Shaping a minibinder against the cobalamin biosynthesis protein CbiX

The surface this binder covers runs along a helix of the target and across neighbouring loops, mixing exposed prolines and aromatic rings with polar side chains. The target is CbiX, a vitamin B12 biosynthesis protein from Eubacteriales, or possibly one domain of it. The binder is a helical protein of 72 residues.

Target sequence: MQEGVIVLAHGSRYPKANQEIFQITEQVKIIGGITSVETCFLQFGQPTLPQVVEEMNRTGIKAVTVVPLLLAVGSHIQEDLPELLKEQKKRYPHMTFRLAPHLGADRRIAEIVIDRMKQGSEIKHEF

Starting binder: GIEDKLRELVSMIRNNTFNSEYKQLYVELADLVVDKNGEKLFDAVQEAAAAKDDATAEKIIKKFVAYIEKNQ

Modelled complex:
């Protein structure tokens, strides 16, 4: 079974924020040795979820796992993600869609914070 | 140059092609966006490309190129 992974981000009108998401997705692909890992944005970026799923269908992917690249989710996103995937399932009934949990309060994220504590640059006031 | 890269990005979005080359072009062009005007133009050209609105995409490509040249 050909499988794909979608890293789902919120998206931003600030392009450098979306740029960082693409960089994370490339690292996931390389570190995981995964051949089909793609980014999608809920808003303000391309590709969107329907665009990525359409491409994966066209290239023969049969099962898709969506990983929300979010530290925390509000009720709006928690309710919307399953509905978005149900819509894709209706359009591509031959495909399997799995929704993974968001990143959340993972210990590895806390370890990243500890690392960043050592990299602070002093904010100076200019008179 | 920059116009060619922007036209390639627009073409890739229009043709639903989101590979590593698309991401590289996105990164290069995003680095040239330095204010809210650039953010609006970059967002608008991508939306026009996704909608396959070639006339709007062409107009915004020219505006974005002019924006980049002004901010060099």
């Amino acid at each position: 079974m050909q499988e794909g992974v979608i890293v789902l981000a919120h998206g931003s009108r600030y392009p450098k924020a979306n740029q960082e998401i693409f960089q994370i997705t490339e690292q996931v692909k390389i570190i995981g040795g995964i051949t089909s890992v793609e980014t999608c944005f809920l808003q303000f970026g391309q590709p969107t979820l329907p665009q990525v799923v359409e491409e994966m269908n066209r290239t023969g992917i049969k099962a898709v796992t969506v990983v929300p690249l979010l530290l925390a989710v509000g009720s709006h996103i928690q309710e919307d993600l399953p509905e978005l995937l149900k819509e894709q399932k209706k359009r591509y009934p031959h495909m399997t869609f799995r929704l993974a949990p968001h990143l959340g309060a993972d210990r590895r994220i806390a370890e990243i914070v500890i690392d960043r504590m050592k990299q602070g640059s002093e904010i100076k006031h200019e008179f | 140059g920059i116009e060619d890269k922007l036209r390639e990005l627009v073409s890739m979005i229009r043709n639903n092609t989101f590979n590593s080359e698309y991401k590289q072009l996105y990164v290069e062009l995003a680095d040239l966006v330095v204010d809210k005007n650039g953010e609006k133009l970059f967002d608008a050209v991508q939306e026009a490309a996704a909608a396959k609105d070639d006339a709007t995409a062409e107009k915004i490509i020219k505006k974005f190129v002019a924006y980049i040249e002004k901010n060099q």

Every structure and binding effect described here is computed, and none is measured. Each mutant is made from, and compared with, the best design so far, called the reference. Swaps are always in the binder.

What happens with Phe18 to Ala and Asp31 to Glu? The loop residue Phe18 rests against the target's Gln46, Pro47 and Gln51, while Asp31, in the second helix, hydrogen-bonds to the target's Gln19.

Result: The mutant is far less likely to bind, by the model, and cannot be placed reliably. Losing the ring is a plausible cause, though the swaps are not tested separately.

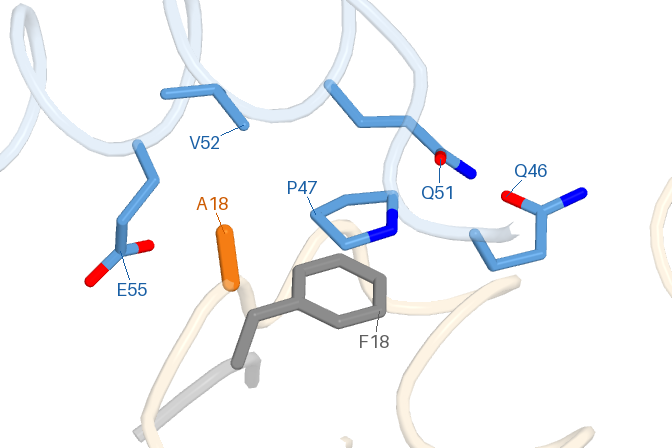
Phe18 to Ala near the target's Gln46, Pro47 and Gln51, with the old side chain gray, the new one orange and target residues blue. Here and below, any dashes link polar atoms that lie close in one sampled model; the text follows the consensus of the predictions, so the two can differ.

How does Val27 to Ala fare? In the second helix, Val27 touches the target's Gln19 and hydrogen-bonds to it through the backbone.

Result: The swap is expected to help and is carried forward. Alanine still touches Gln19, although the bonds to it from binder positions 27 and 31 disappear, and the binder's Asp43 gains a salt bridge to the target's Arg13. A smaller, helix-friendly side chain may let the binder settle more comfortably.

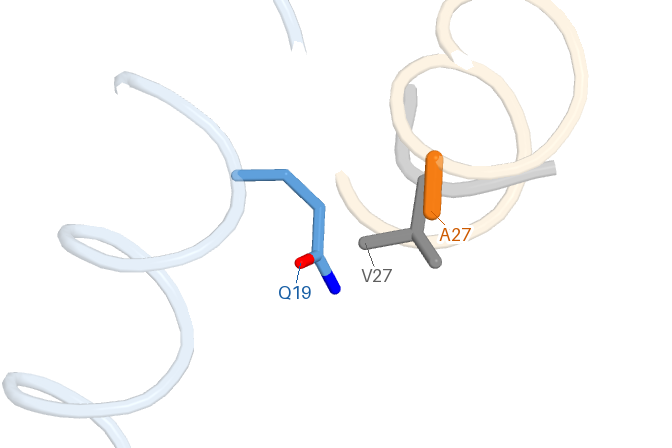
Val27 to Ala beside the target's Gln19.

What about Phe18 to Val with Ala30 to Leu? Phe18 spans the target's Gln46, Pro47 and Gln51, and Ala30, in the second helix, touches the target's Pro15.

Result: The pair comes out behind in the prediction. Leucine reaches the target's Lys16 and Gln19 as well, but valine keeps only Pro47. The binder's Tyr22 and Tyr26 lose their hydrogen bonds to the target's Gln46 and Asn18. New bonds form elsewhere, apparently without compensating.

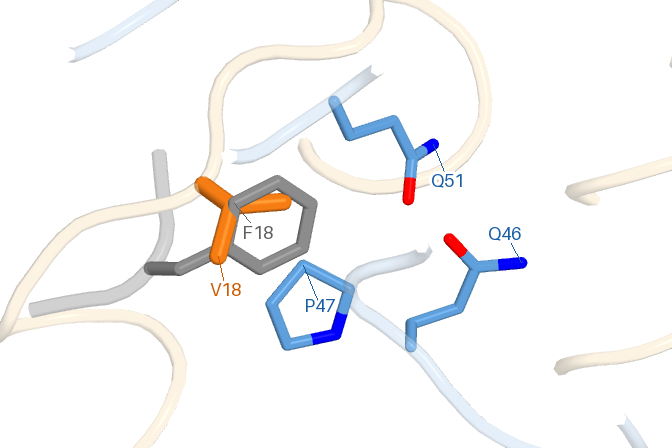
Phe18 to Val near the target's Gln46, Pro47 and Gln51.

What follows from Thr17 to Arg and Asp43 to Leu? Thr17 sits in a loop without lasting target contact, and Asp43, in the third helix, pairs with the target's Arg13.

Result: The modelled interface improves, and both swaps join the reference. Leu43 lies against the target's Phe44, while Arg17 finds no steady partner. Covering an aromatic ring may be worth more than an exposed salt bridge, though Arg17 could contribute indirectly.

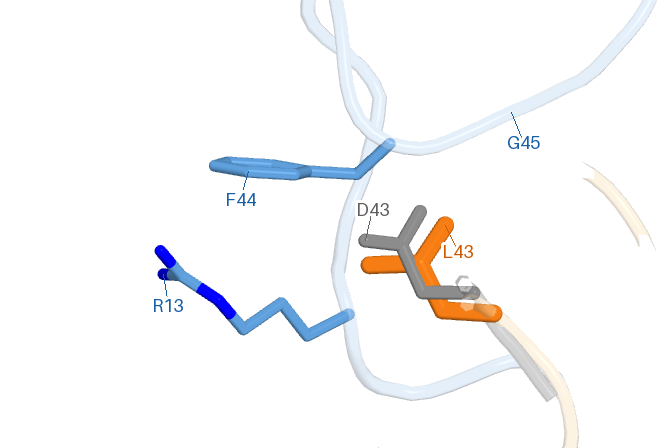
Asp43 to Leu with the target's Arg13, Phe44 and Gly45.

How do Asn16 to His, Glu39 to Tyr and Phe42 to Val act together? The loop residue Asn16 bonds to the backbone of the target's Gln51. In the third helix, Glu39 touches the target's Tyr14 and Phe42 its Pro15.

Result: This mutant falls far behind in the prediction. His16 touches Gln51 without the hydrogen bond, Tyr39 meets Tyr14 and Pro15, and Val42 stays on Pro15. The binder's Ile13 leaves the target's Gln46. Thinner cover over the proline may matter, but no single swap can be blamed.

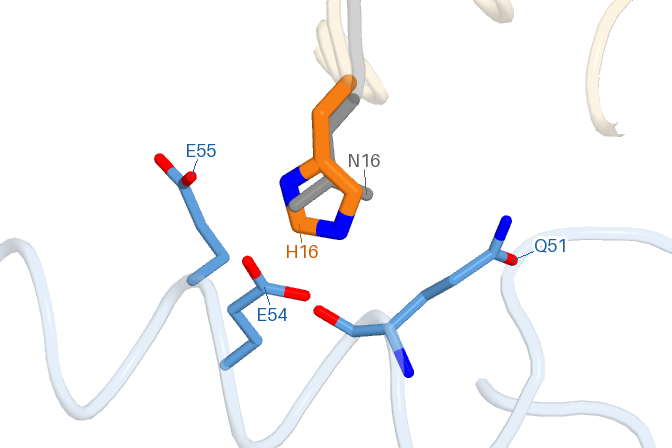
Asn16 to His near the target's Gln51, Glu54 and Glu55.

What comes of Lys23 to Tyr, Leu43 to Glu and Glu69 to Arg? Lys23, in the second helix, lies on the target's Phe22 and forms salt bridges with its Glu26 and Glu38. Leu43 covers the target's Phe44, and Glu69, in the fourth helix, has no steady contact.

Result: The combination is expected to hurt. Tyr23 hydrogen-bonds to the target's Glu38 and Thr39, Glu43 restores the salt bridge to Arg13, and Arg69 stays unengaged. Giving up the Phe44 contact or the lysine's charge pairing may outweigh these gains.

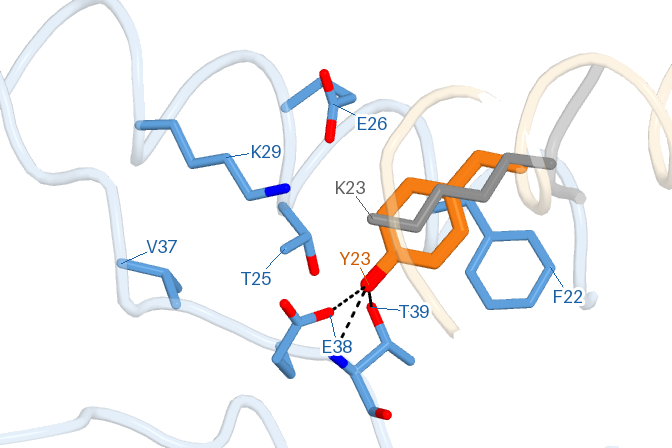
Lys23 to Tyr among the target's Phe22, Thr25, Glu26, Glu38 and Thr39.

What does Lys23 to His do alone? Again the lysine starts on the target's Phe22, paired with Glu26 and Glu38.

Result: The prediction is about level, so the reference stands. Histidine touches the target's Phe22 and Thr25 and hydrogen-bonds to Glu26, and the binder's Ser20 gains bonds to the target's Glu26 and Lys29. The lysine's salt bridges therefore seem replaceable.

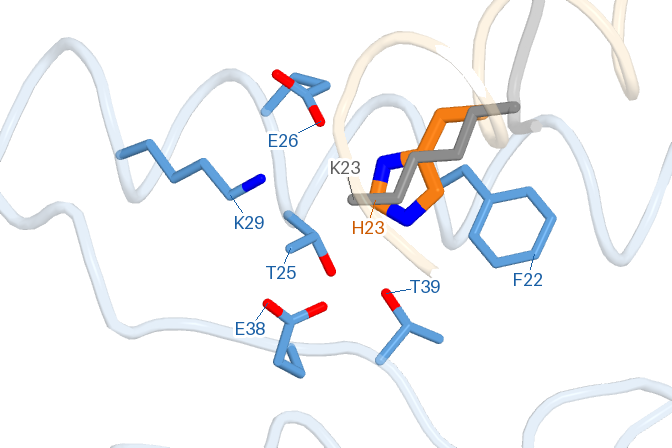
Lys23 to His near the target's Phe22, Thr25, Glu26 and Glu38.

How does the model respond to Glu39 to Asp? The glutamate leans on the target's Tyr14.

Result: The modelled interface deteriorates. Aspartate touches both Tyr14 and Pro15, but the binder's Val33 loses contact with that proline. The shorter side chain suits helices less well and may bring charge too near a nonpolar patch.

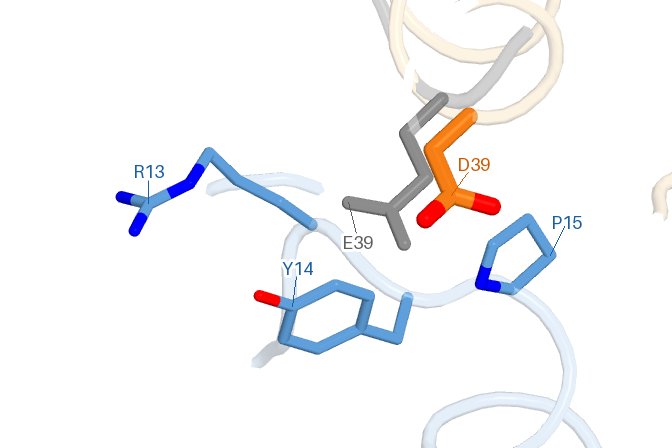
Glu39 to Asp beside the target's Arg13, Tyr14 and Pro15.

Where do Asn16 to Arg, Phe18 to Leu and Glu39 to Tyr lead? The old residues respectively bond to the target's Gln51 backbone, span its Gln46, Pro47 and Gln51, and touch its Tyr14.

Result: The mutant is much less likely to bind, by the model. Arg16 only grazes Gln51, Leu18 keeps just Gln46 and Pro47, and Tyr39 meets Tyr14 and Pro15. A looser hold around Gln51 may be responsible, although Tyr39 is also suspect, having appeared in an earlier large setback.

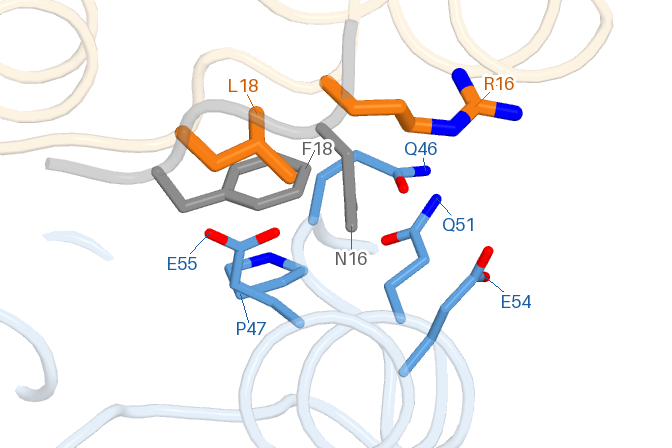
Phe18 to Leu and Asn16 to Arg near the target's Gln46, Pro47, Gln51 and Glu55.

What is the effect of Ile13 to Val? This residue of the first helix rests against the target's Gln46.

Result: The modelled interface is about as good as before, and the swap is not kept. Valine scarcely reaches Gln46, while the binder's Tyr26 gains a bond to the target's Pro15 backbone. The isoleucine contact seems a minor one.

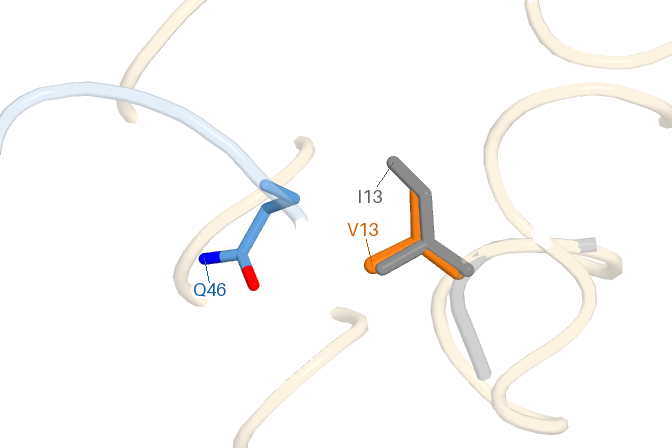
Ile13 to Val beside the target's Gln46.

What about Phe18 to Glu, Tyr26 to Ser and Ala27 to Tyr? Phe18 covers the patch around the target's Pro47. Tyr26, in the second helix, lies across the target's Pro15, Asn18, Gln19 and Phe22 and hydrogen-bonds to Asn18. Ala27 touches Gln19.

Result: These swaps are expected to hurt badly, and no dependable binding position emerges. Removing two broad rings while adding bulk where alanine suited could each contribute.

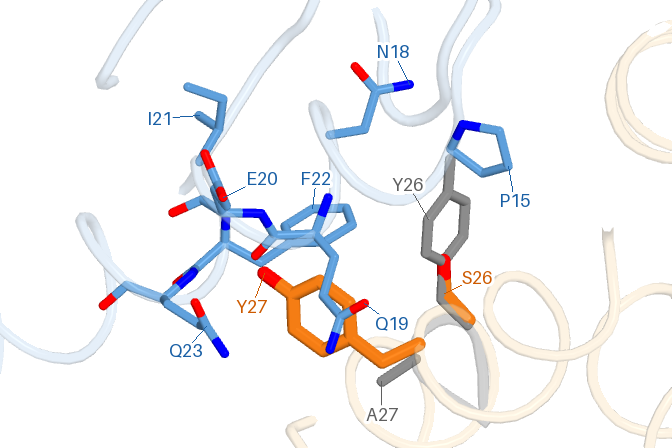
Tyr26 to Ser and Ala27 to Tyr, laid onto the reference's pose, near the target's Pro15, Asn18, Gln19 and Phe22.

How does Gly1 to Ser compare? The binder's first residue has no lasting contact with the target.

Result: The prediction hardly moves, and the reference stays. Serine finds no partner either, as suits a chain end away from the interface.

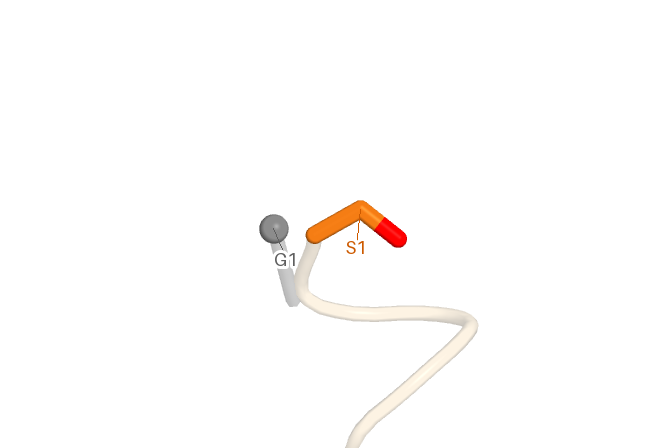
Gly1 to Ser, with no target residue close enough to be drawn.

What happens when Asn16 to Gly, Lys23 to His and Lys40 to Ala are combined? Asn16 bonds to the target's Gln51 backbone, Lys23 meets its Phe22, Glu26 and Glu38, and Lys40, in the third helix, has no steady contact.

Result: The mutant comes out ahead in the prediction, and all three swaps are kept. The Gly16 backbone bonds to the target's Arg58, and the binder's Phe18 gains contact and a backbone hydrogen bond with the target's Glu55. His23 behaves as before, and Ala40 stays unengaged. Since His23 alone was neutral, a repositioned loop is a reasonable, unproven explanation.

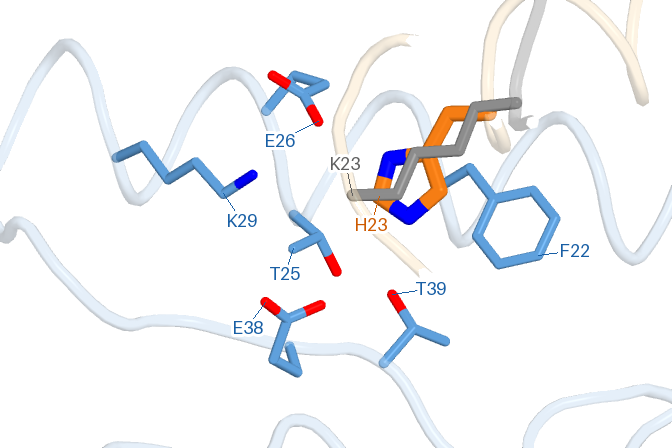
Lys23 to His with the target's Phe22, Thr25, Glu26 and Glu38.

What does Gly16 to Ile change? The glycine meets the target only through its backbone bond to Arg58.

Result: This mutant is more likely to bind, by the model, and becomes the reference. Isoleucine keeps that bond and lies against the target's Glu54 and Glu55, probably along their carbon chains. The binder's Phe18 and His23 also reach the target's Glu38. The branched side chain may both fill space and steady the loop.

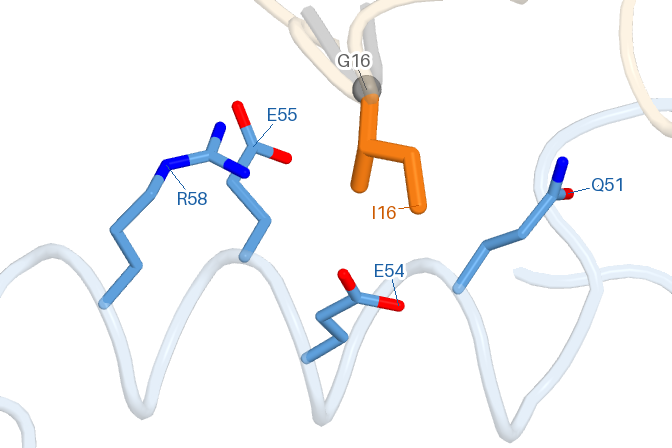
Gly16 to Ile near the target's Glu54, Glu55 and Arg58.

How do Ile16 to Gln and Phe18 to Ile fare? Ile16 engages the target's Glu54, Glu55 and Arg58, while Phe18 now reaches its Glu38, Gln46, Pro47, Gln51 and Glu55.

Result: The pair lands far behind in the prediction, with no trustworthy placement on the target. Changing both residues probably undoes the loop's fit, though their shares are unknown.

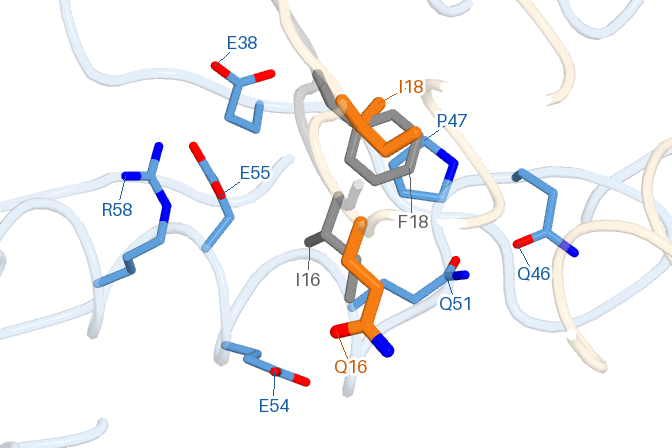
Phe18 to Ile and Ile16 to Gln near the target's Gln46, Pro47, Gln51, Glu55 and Arg58.

What comes of Ile16 to Leu, Ser20 to Arg and Tyr26 to Phe? Ile16 holds the target's Glu54, Glu55 and Arg58. In the second helix, Ser20 bonds to the target's Glu26 and Lys29, and Tyr26 to its Asn18.

Result: The modelled interface deteriorates sharply. Leu16 shifts to Gln51 and Glu54, losing the Arg58 bond, and the binder's Phe18 lets go of Glu38 and Glu55. Arg20 has no steady partner, and Phe26 keeps the ring contacts without the hydrogen bond. Any of these losses could matter.

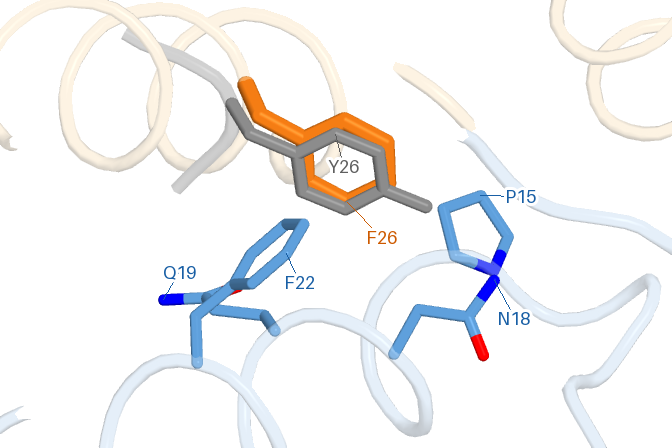
Tyr26 to Phe among the target's Pro15, Asn18, Gln19 and Phe22.

The best design overall is the reference made by Gly16 to Ile. Relative to the start it carries Ile16, Arg17, His23, Ala27, Ala40 and Leu43. It is far superior by the score, and its interface is predicted with confidence.

Final binder: GIEDKLRELVSMIRNIRFNSEYHQLYAELADLVVDKNGEALFLAVQEAAAAKDDATAEKIIKKFVAYIEKNQ

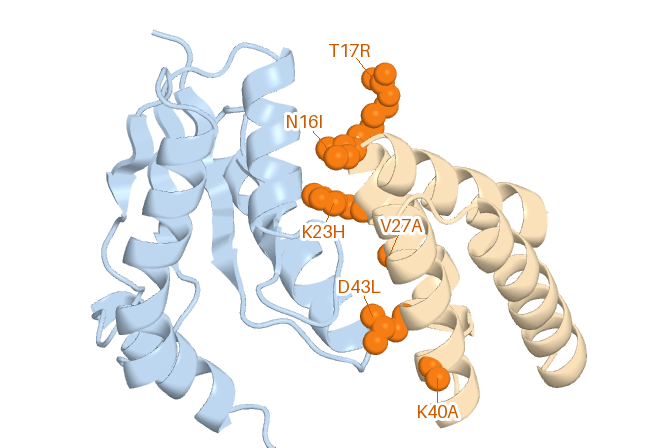
The whole final complex, with the target pale blue, the binder pale orange and the side chains that differ from the start as orange spheres.

For this target, the predictions favor a loop with Phe18 spread over the target's Gln46, Pro47 and Gln51, and Ile16 against its Glu54 and Glu55. Along the binder's second helix, they favor a small residue at 27 facing the target's Gln19, and histidine or lysine at 23 near its Phe22 and acidic neighbours. The best design also retains Ser20 for hydrogen bonding, Tyr22 and Tyr26 for ring contacts and hydrogen bonds, and Ala30, Val33 and Phe42 around the target's Pro15. In the third helix, the predictions favor glutamate at 39 and, less certainly, nonpolar leucine at 43 on the target's Phe44.

They weigh against shortening Glu39 to aspartate and against replacing Phe18 or Tyr26. Every mutant lacking either ring falls behind, although each also carries other swaps.